The target was a histidine kinase from Rhizobiaceae, possibly a single domain of it.

Target sequence: MASRTDRLFLTEISTDRMPDAGLFTWDLNSDLVYADSALAELFGLDPAETQHGLPVQVYLERVHPDDAPRLAKQINDAIIAEHPTVQEYRSRKADGSYVNVSAFGRCFRDRNNNPVHYAGIVMAMDDKPVAATH

Starting minibinder sequence: LRERLSRKTAERLLKFAKKTLKEFGYKKEDADPYAPDPPPNDPAYHRYPLAYFAFELADQVEEQLEEYEREQ

Predicted complex (target, then binder):
Amino acid sequence: MASRTDRLFLTEISTDRMPDAGLFTWDLNSDLVYADSALAELFGLDPAETQHGLPVQVYLERVHPDDAPRLAKQINDAIIAEHPTVQEYRSRKADGSYVNVSAFGRCFRDRNNNPVHYAGIVMAMDDKPVAATH
Amino acid sequence: LRERLSRKTAERLLKFAKKTLKEFGYKKEDADPYAPDPPPNDPAYHRYPLAYFAFELADQVEEQLEEYEREQ
């Protein structure tokens, strides 16, 4: 059985760097976002709190003000979409500086076609935009 | 995913998606769209969509990478 020790060893060999990608599930009924420790570390949040759910507004407050109105529309469109989408925006890190991120995700619906979850991956970018989306 | 990712971004995303699936121990069979959703008190309630998403994304990103290979 591949163990977590093997994965931690590989991480130490390749270089100790801040995590550059993390996972989340947004519960669209409670408006809570459940995020892994990598995403929490990137944004300067407590991993215990992110894994037990934080209001989505906690994450939205980190969005650069110039990106926030556009991102709000893009998020609404992404929930309506029936396929994965990507949003690129600037988000404040733990140190207060901004990083470009790409959020890949999609909406999942119950058998009555009601939105239930929005699940995705957030990747920190080296200032290279995804598909020229902004 | 309608956007064509850069080759580097696609490679990063595919690697991350496969790592995620391995870490959670999910197989493609576990991402059944016709299976009942777990109830809200089930530990899998917030993880199941990530497994399905990771498989779906990996398939789509692999297709883009194959297109890049054909252009070589």

All structures and binding outcomes described here were predicted by computation rather than measured.

The first candidate carried Glu3Met, in the binder's N-terminal loop, where the glutamate had rested against target Val86. Predicted affinity decreased, so the starting design remained the parent sequence, meaning the best design so far and the basis for the next candidate. Methionine still reached Val86, and binder Phe24 picked up target Leu8, but binder Leu1 lost target Thr85 and binder Leu13 lost target Ile121. A more hydrophobic side chain apparently offered no advantage here, even beside a valine.

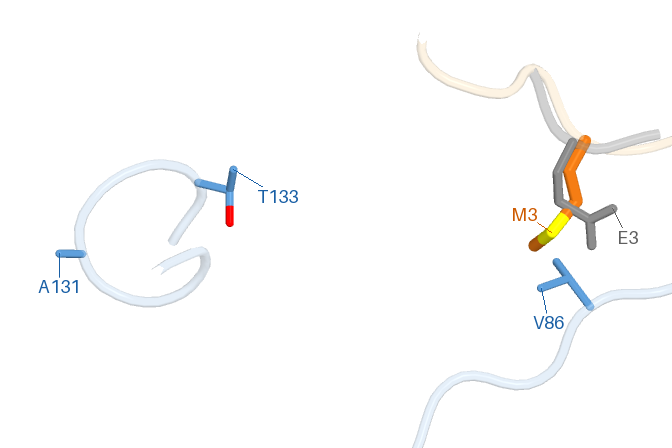
Glu3Met is shown with the old side chain in gray, the new one in orange, and target Val86, Ala131 and Thr133 in blue. Each close-up shows one of several predicted models, with close polar atoms joined by dashes; the text goes by what most predictions agree on, which may be fewer bonds.

Arg2Trp and Arg12Leu came as a pair. Binder Arg2, in the same loop, had touched target His83, while Arg12, in helix 1, had formed a salt bridge with target Asp20, leaned on Met123 and hydrogen-bonded to the backbone of Ala124. Computed binding went down sharply, and both changes were dropped. The binder shifted, placing Trp2 against target Pro84, Phe104 and Arg106 and Leu12 against target Pro19, while binder Leu1 and Glu3 lost contacts along target residues 84 to 86. Leucine could not replace the polar bonds of arginine, and the bulky tryptophan may have displaced the loop, but their effects could not be separated.

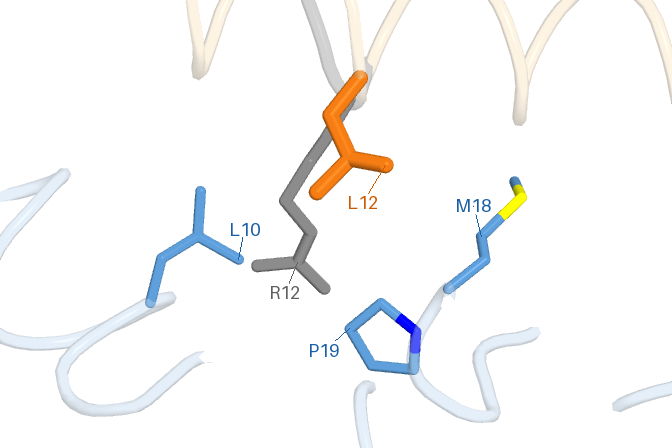
Arg12Leu is shown near target Leu10, Met18 and Pro19, with the old binder superimposed on the new pose.

Phe16Met replaced a helix 1 ring that had lain across target Ala21, Gly22, Leu23 and Ile121. Predicted affinity stayed about the same, and the parent sequence kept its phenylalanine. Methionine held all of those partners except Gly22, and binder Phe53 added a contact with target Ala119. This patch seemed to accept a flexible hydrophobic chain about as readily as an aromatic ring.

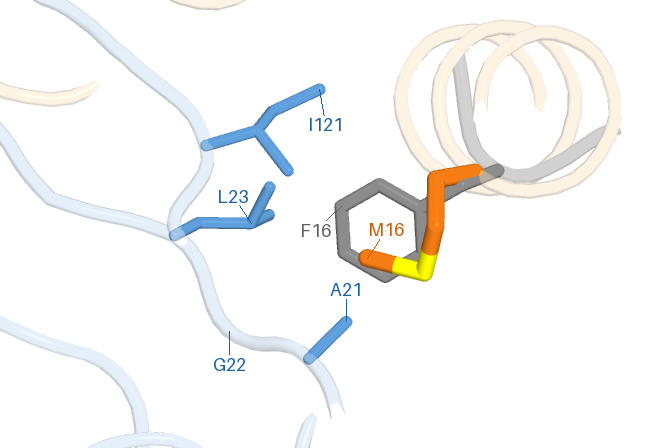
Phe16Met is shown with target Ala21, Gly22, Leu23 and Ile121.

Also in helix 1, Lys8Glu reversed the charge of a residue that had made no consistent contact with the target. Computed binding went up, and this candidate became the parent sequence. The new glutamate lay against target Lys128. No salt bridge was evident, but putting a negative charge where a positive one had been, near a target lysine, plausibly made the local electrostatics more favorable.

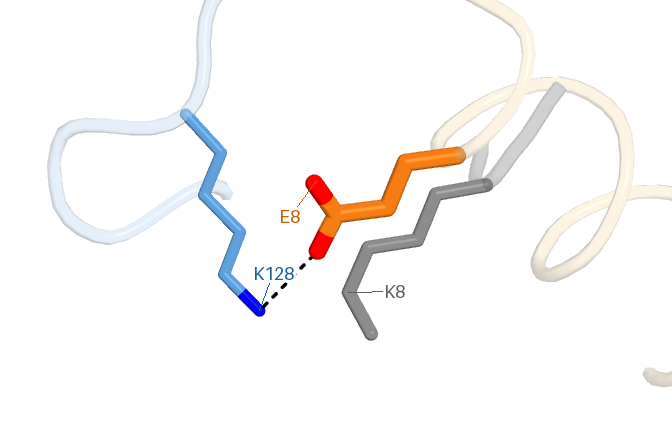
Lys8Glu is shown with target Lys128.

Glu3Ala trimmed the loop glutamate that had sat against target Val86 down to a methyl group. A large decrease in predicted affinity followed, and the change was discarded. Alanine only grazed Val86, and the binder settled in a different position. Lost reach could explain part of this, but the long methionine had also fared worse than glutamate, suggesting that charge or polarity mattered along with length.

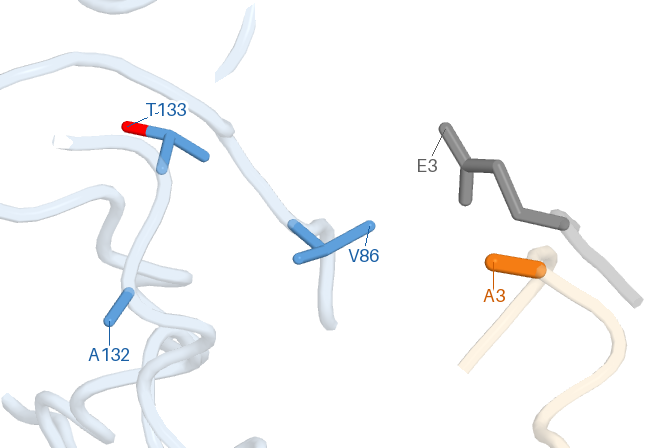
Glu3Ala is shown beside target Val86, Ala132 and Thr133.

In helix 2, Glu56Asp shortened a side chain that had both touched target Pro84 and formed a salt bridge with target Arg106. Computed binding went down, so glutamate stayed. Aspartate preserved the salt bridge but no longer reached Pro84, and as the binder shifted, its Phe53 lost that proline too. The charge alone was apparently insufficient: the extra methylene of glutamate probably let it pair with the arginine while maintaining the surrounding packing.

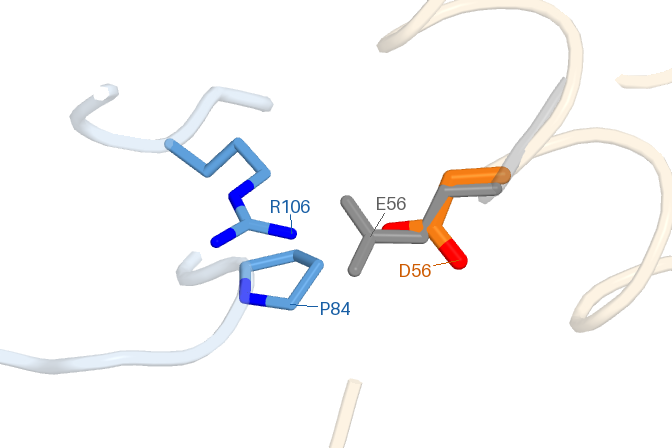
Glu56Asp is shown with target Pro84 and Arg106.

Another helix 2 candidate combined Pro43Asn with Leu50Tyr. Binder Pro43 had no regular partner on the target at this stage, whereas Leu50 had nestled among target Leu23, Thr25 and Ala119. Predicted affinity decreased, and neither change was kept. Asn43 found no partner either, and Tyr50 retained only Leu23. The tyrosine ring may have fitted poorly in a space suited to leucine, although removing a proline near the start of the helix could also have contributed.

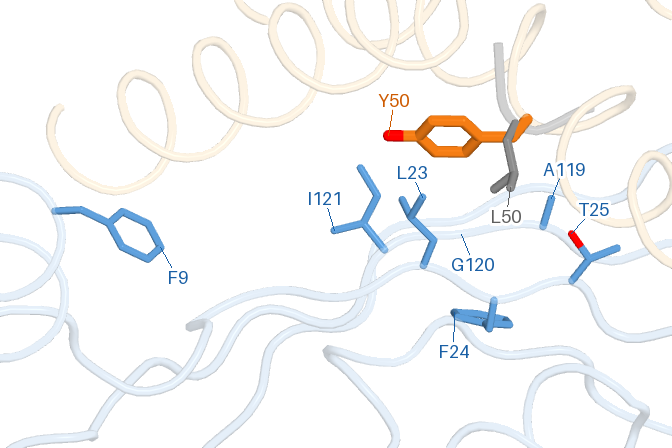
Leu50Tyr is shown among target residues including Phe9, Leu23, Thr25 and Ala119.

Phe53Tyr added a hydroxyl to a helix 2 ring that had been surrounded by target Pro84, Phe104, Gly105, Arg106, Gly120 and Ile121. Computed binding went down steeply, leaving the parent sequence as it was. Tyrosine kept most of those neighbors, added target Phe108 and hydrogen-bonded to the backbone of Phe104 and Gly105, but both it and binder Glu56 lost target Pro84. Glycines in a strand can leave a shallow floor for a ring to lie on, and the cost of fitting and burying a hydroxyl there probably outweighed the new hydrogen bonds.

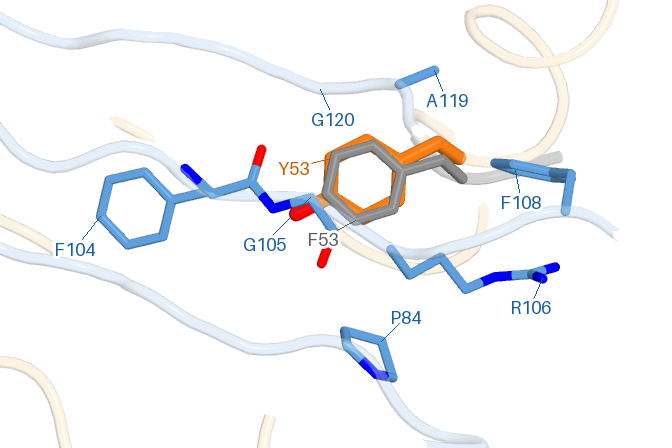
Phe53Tyr is shown with target Pro84, Phe104, Gly105, Arg106, Phe108, Ala119 and Gly120.

Arg2Leu and Arg12Glu were made together, replacing the loop arginine beside target His83 and the helix 1 arginine that had engaged target Asp20, Met123 and Ala124. Predicted affinity decreased greatly, and the pair was rejected. The binder could not be placed reliably on the target, so there were no new contacts to interpret. Repulsion between binder Glu12 and target Asp20 was a reasonable suspect, but once again both arginines had been removed at once.

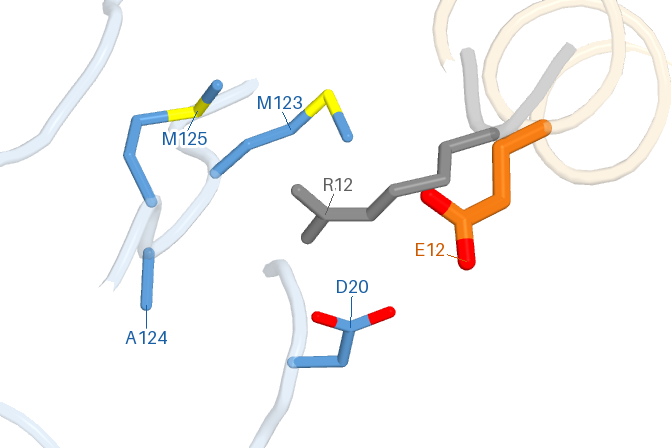
Arg12Glu is shown near target Asp20, Met123, Ala124 and Met125, with the variant superimposed on the earlier design's pose.

Ser6Gln altered a loop residue just ahead of helix 1 that had no persistent target contact. Computed binding went down by a wide margin, and serine was retained. Glutamine made no lasting contact either, so the interface did not explain the result. Serines often cap the start of a helix, and losing such a role was one untested possibility.

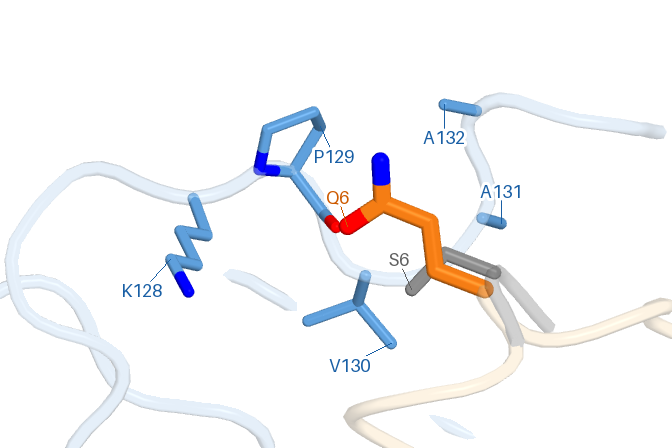
Ser6Gln is shown with the target segment from Lys128 to Ala132.

Leu57Glu put a carboxylate in helix 2 where leucine had only brushed target Phe104 and Ile121. The decrease in predicted affinity was large, and the change was abandoned. No dependable bound arrangement emerged. Despite its light contact, the leucine had bordered a hydrophobic surface, and a charge there may have been costly to shield from water or may have disturbed the binder's own packing.

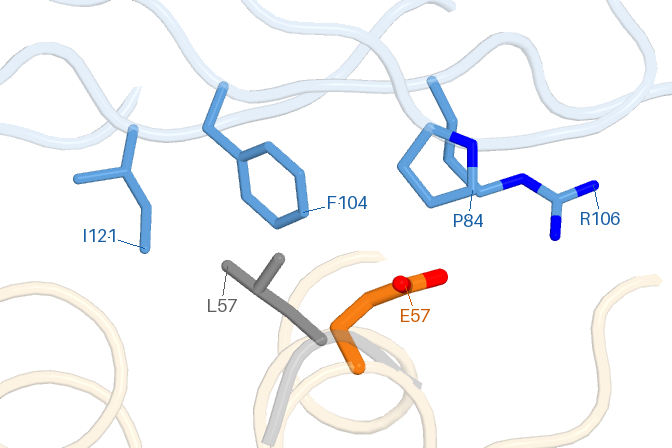
Leu57Glu is shown with target Pro84, Phe104, Arg106 and Ile121.

A turn earlier in the same helix, Ala54Leu enlarged a residue that had not steadily touched the target. Predicted affinity increased, and Leu54 joined Glu8 in the parent sequence. The leucine reached target Ile121, while binder Leu50 gained a contact with target Phe9. The larger side chain likely filled spare room beside the existing hydrophobic contacts, extending them without adding a polar group.

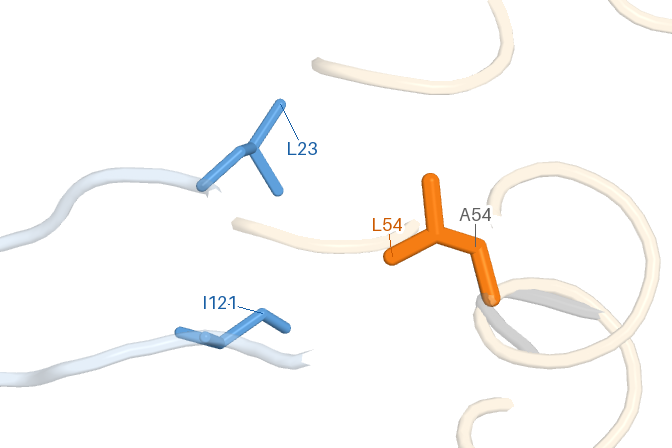
Ala54Leu is shown with target Leu23 and Ile121.

Arg47Lys exchanged one positive residue for another in helix 2, where the arginine had made only glancing contact with target Thr5. Computed binding was essentially unchanged, so arginine stayed. Lysine rested against target Leu8 instead. Either long, basic side chain seemed acceptable next to this N-terminal loop of the target.

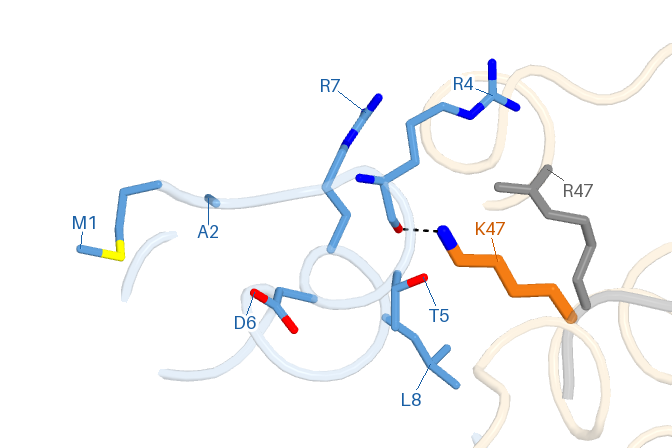
Arg47Lys is shown with N-terminal target residues including Thr5, Asp6, Arg7 and Leu8.

Thr20Val swapped a hydroxyl for a methyl group on a helix 1 residue that had touched target Leu23. Predicted affinity held roughly level, and the change was not carried forward. Valine kept the Leu23 contact, while binder Phe24 lost it and binder Lys19 gained target Ile13. Threonine and valine have nearly the same branched shape, which may have counted for more here than their difference in polarity.

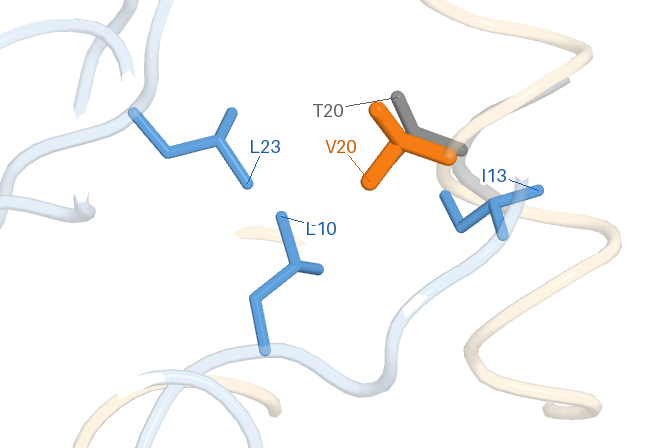
Thr20Val is shown beside target Leu10, Ile13 and Leu23.

The next candidate paired Glu3Val with His46Met. Binder Glu3 had lain against target Val86, and His46, in helix 2, had touched target Phe9, Thr25 and Tyr34 while hydrogen-bonding to Thr25. Computed binding went down, and both changes were set aside. Val3 contacted target Ala131 instead of Val86, and Met46 kept Thr25 and Tyr34 but lost Phe9 and the hydrogen bond. Elsewhere, binder Thr9 gained target Val130 and binder Pro40 lost target Tyr34. Each change had removed an existing interaction, so either could have been responsible.

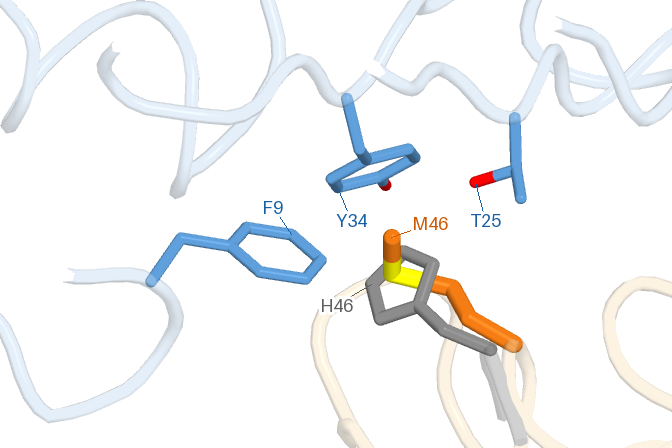
His46Met is shown with target Phe9, Thr25 and Tyr34.

Ala35Pro and Asn41Asp both fell in the loop between the binder's helices, where neither original residue had held a stable target contact. Predicted affinity increased, and both entered the parent sequence alongside Glu8 and Leu54. Pro35 lay against target Phe108, Asp41 skimmed target Leu8, and binder Arg47 gained a hydrogen bond to the backbone of target Arg7. Proline packs well against aromatic rings and restricts backbone motion, so it may have both added contact and steadied the loop. Aspartate could also have stabilized the start of helix 2, and neither change was tested alone.

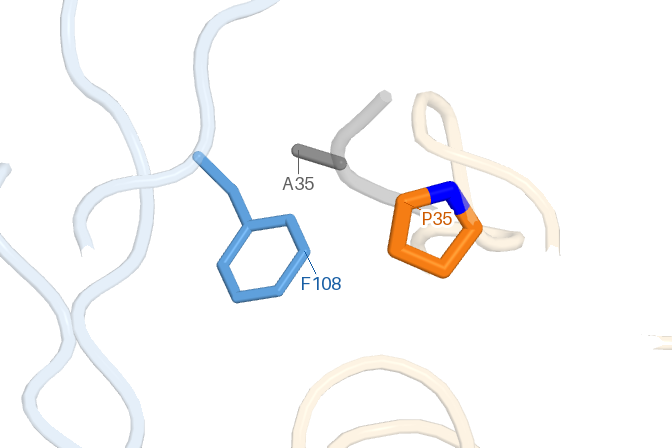
Ala35Pro is shown with target Phe108, with the old binder superimposed on the new pose.

His46Met was then made by itself. In the updated parent sequence, the histidine had contacted target Leu8, Phe9, Thr25 and Tyr34 and still hydrogen-bonded to Thr25. Computed binding went down, so histidine was kept. Methionine touched only target Thr25 and His117, and binder Pro35, Pro40 and Pro43 lost target Phe108, Tyr34 and Leu8, respectively. Gains elsewhere, including a backbone hydrogen bond between binder Ser6 and target Val130, evidently did not compensate. The flat, hydrogen-bonding histidine ring probably helped seat this whole stretch of the binder.

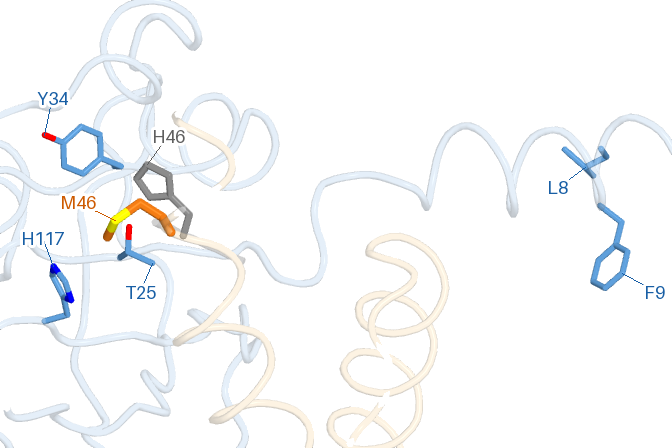
His46Met is shown with target Leu8, Phe9, Thr25, Tyr34 and His117.

Pro49Val replaced a helix 2 proline that had sat against target Phe108. Predicted affinity decreased, and the proline stayed. Valine still touched Phe108, and binder Phe53 gained target Phe108, Ala119 and Ile121. However, binder Tyr45 lost its packing and hydrogen bond with target Asp27, and binder Arg47 lost its bond to the backbone of target Arg7. The proline may have shaped the early part of the helix so that those polar groups met their partners.

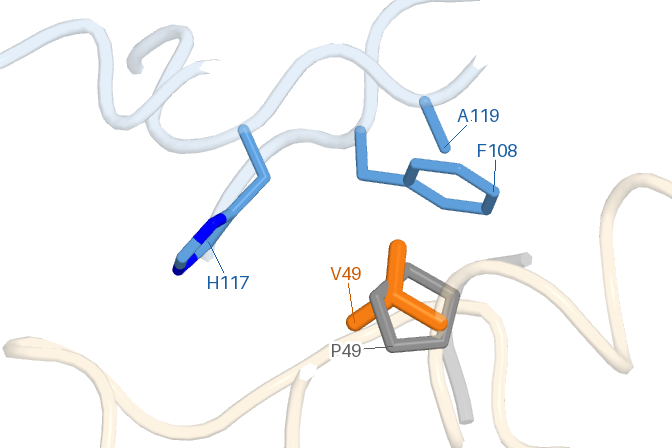
Pro49Val is shown with target Phe108, His117 and Ala119.

Tyr26Ile was combined with His46Met. Binder Tyr26, in the connecting loop, had no sustained target contact, while His46 had its hydrogen bond to target Thr25 and its packing with target Leu8, Phe9, Thr25 and Tyr34. Computed binding went down, and the parent sequence stood. Ile26 found no steady partner, and in a shifted pose Met46 touched target Thr25, Asp27, Tyr34 and His117. Binder Pro49 gained target His117 and binder Phe53 gained target Phe108 and Ala119, but the losses seen earlier at binder Pro35, Pro40 and Pro43 recurred. That pattern pointed toward the missing histidine, though a contribution from Ile26 could not be excluded.

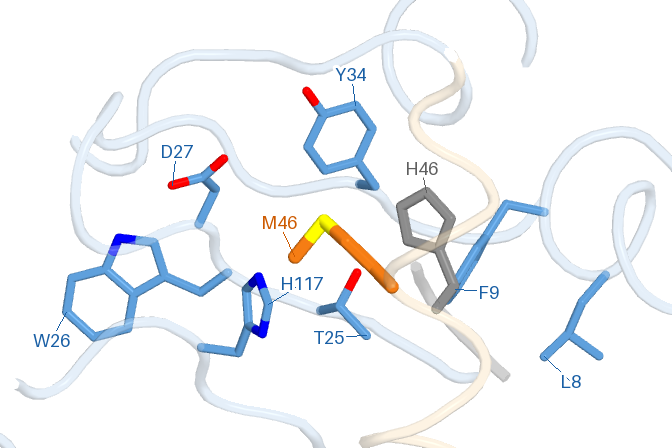
His46Met is shown among target residues including Leu8, Phe9, Thr25, Asp27, Tyr34 and His117.

The best design overall carried Lys8Glu, Ala35Pro, Asn41Asp and Ala54Leu. Its predicted affinity had increased greatly over the starting design, and its interface was modelled with confidence.

Final binder sequence: LRERLSRETAERLLKFAKKTLKEFGYKKEDADPYPPDPPPDDPAYHRYPLAYFLFELADQVEEQLEEYEREQ

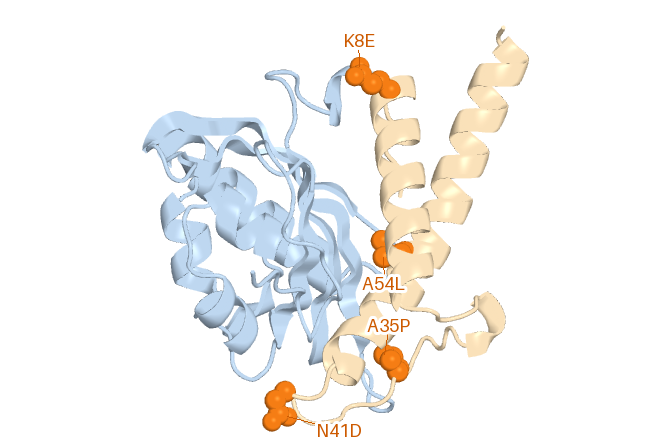
The whole final complex is shown with the target in pale blue, the binder in pale orange, and side chains that differ from the start as orange spheres.

Taken together, the predictions favored a binder that covered the target's strands around Leu23, Phe104 and Ala119 to Met123 with well-fitted hydrophobic side chains, chiefly binder Leu13, Phe16, Leu50 and Phe53. Position 53 strongly preferred phenylalanine to tyrosine, whereas position 16 tolerated methionine and position 20 valine. Leucine was favored at binder positions 54 and 57, and glutamate over lysine at position 8, although the contacts first seen for Leu54 and Glu8 were not steady features of the final complex.

Around that center, the predictions favored specific shapes and polar groups on the binder: a full-length Glu56 for target Arg106 and Pro84, His46 for target Thr25, Glu3 beside target Val86, and Pro49 against target Phe108. They also supported keeping Ser6, along with Pro35 and Asp41 together and Arg2 and Arg12 together, each of those pairs having been judged only as a unit. The changes to avoid, by these predictions, were adding a hydroxyl or charge at binder positions 53 and 57, respectively, shortening Glu56, and trading Glu3 or His46 for hydrophobic side chains.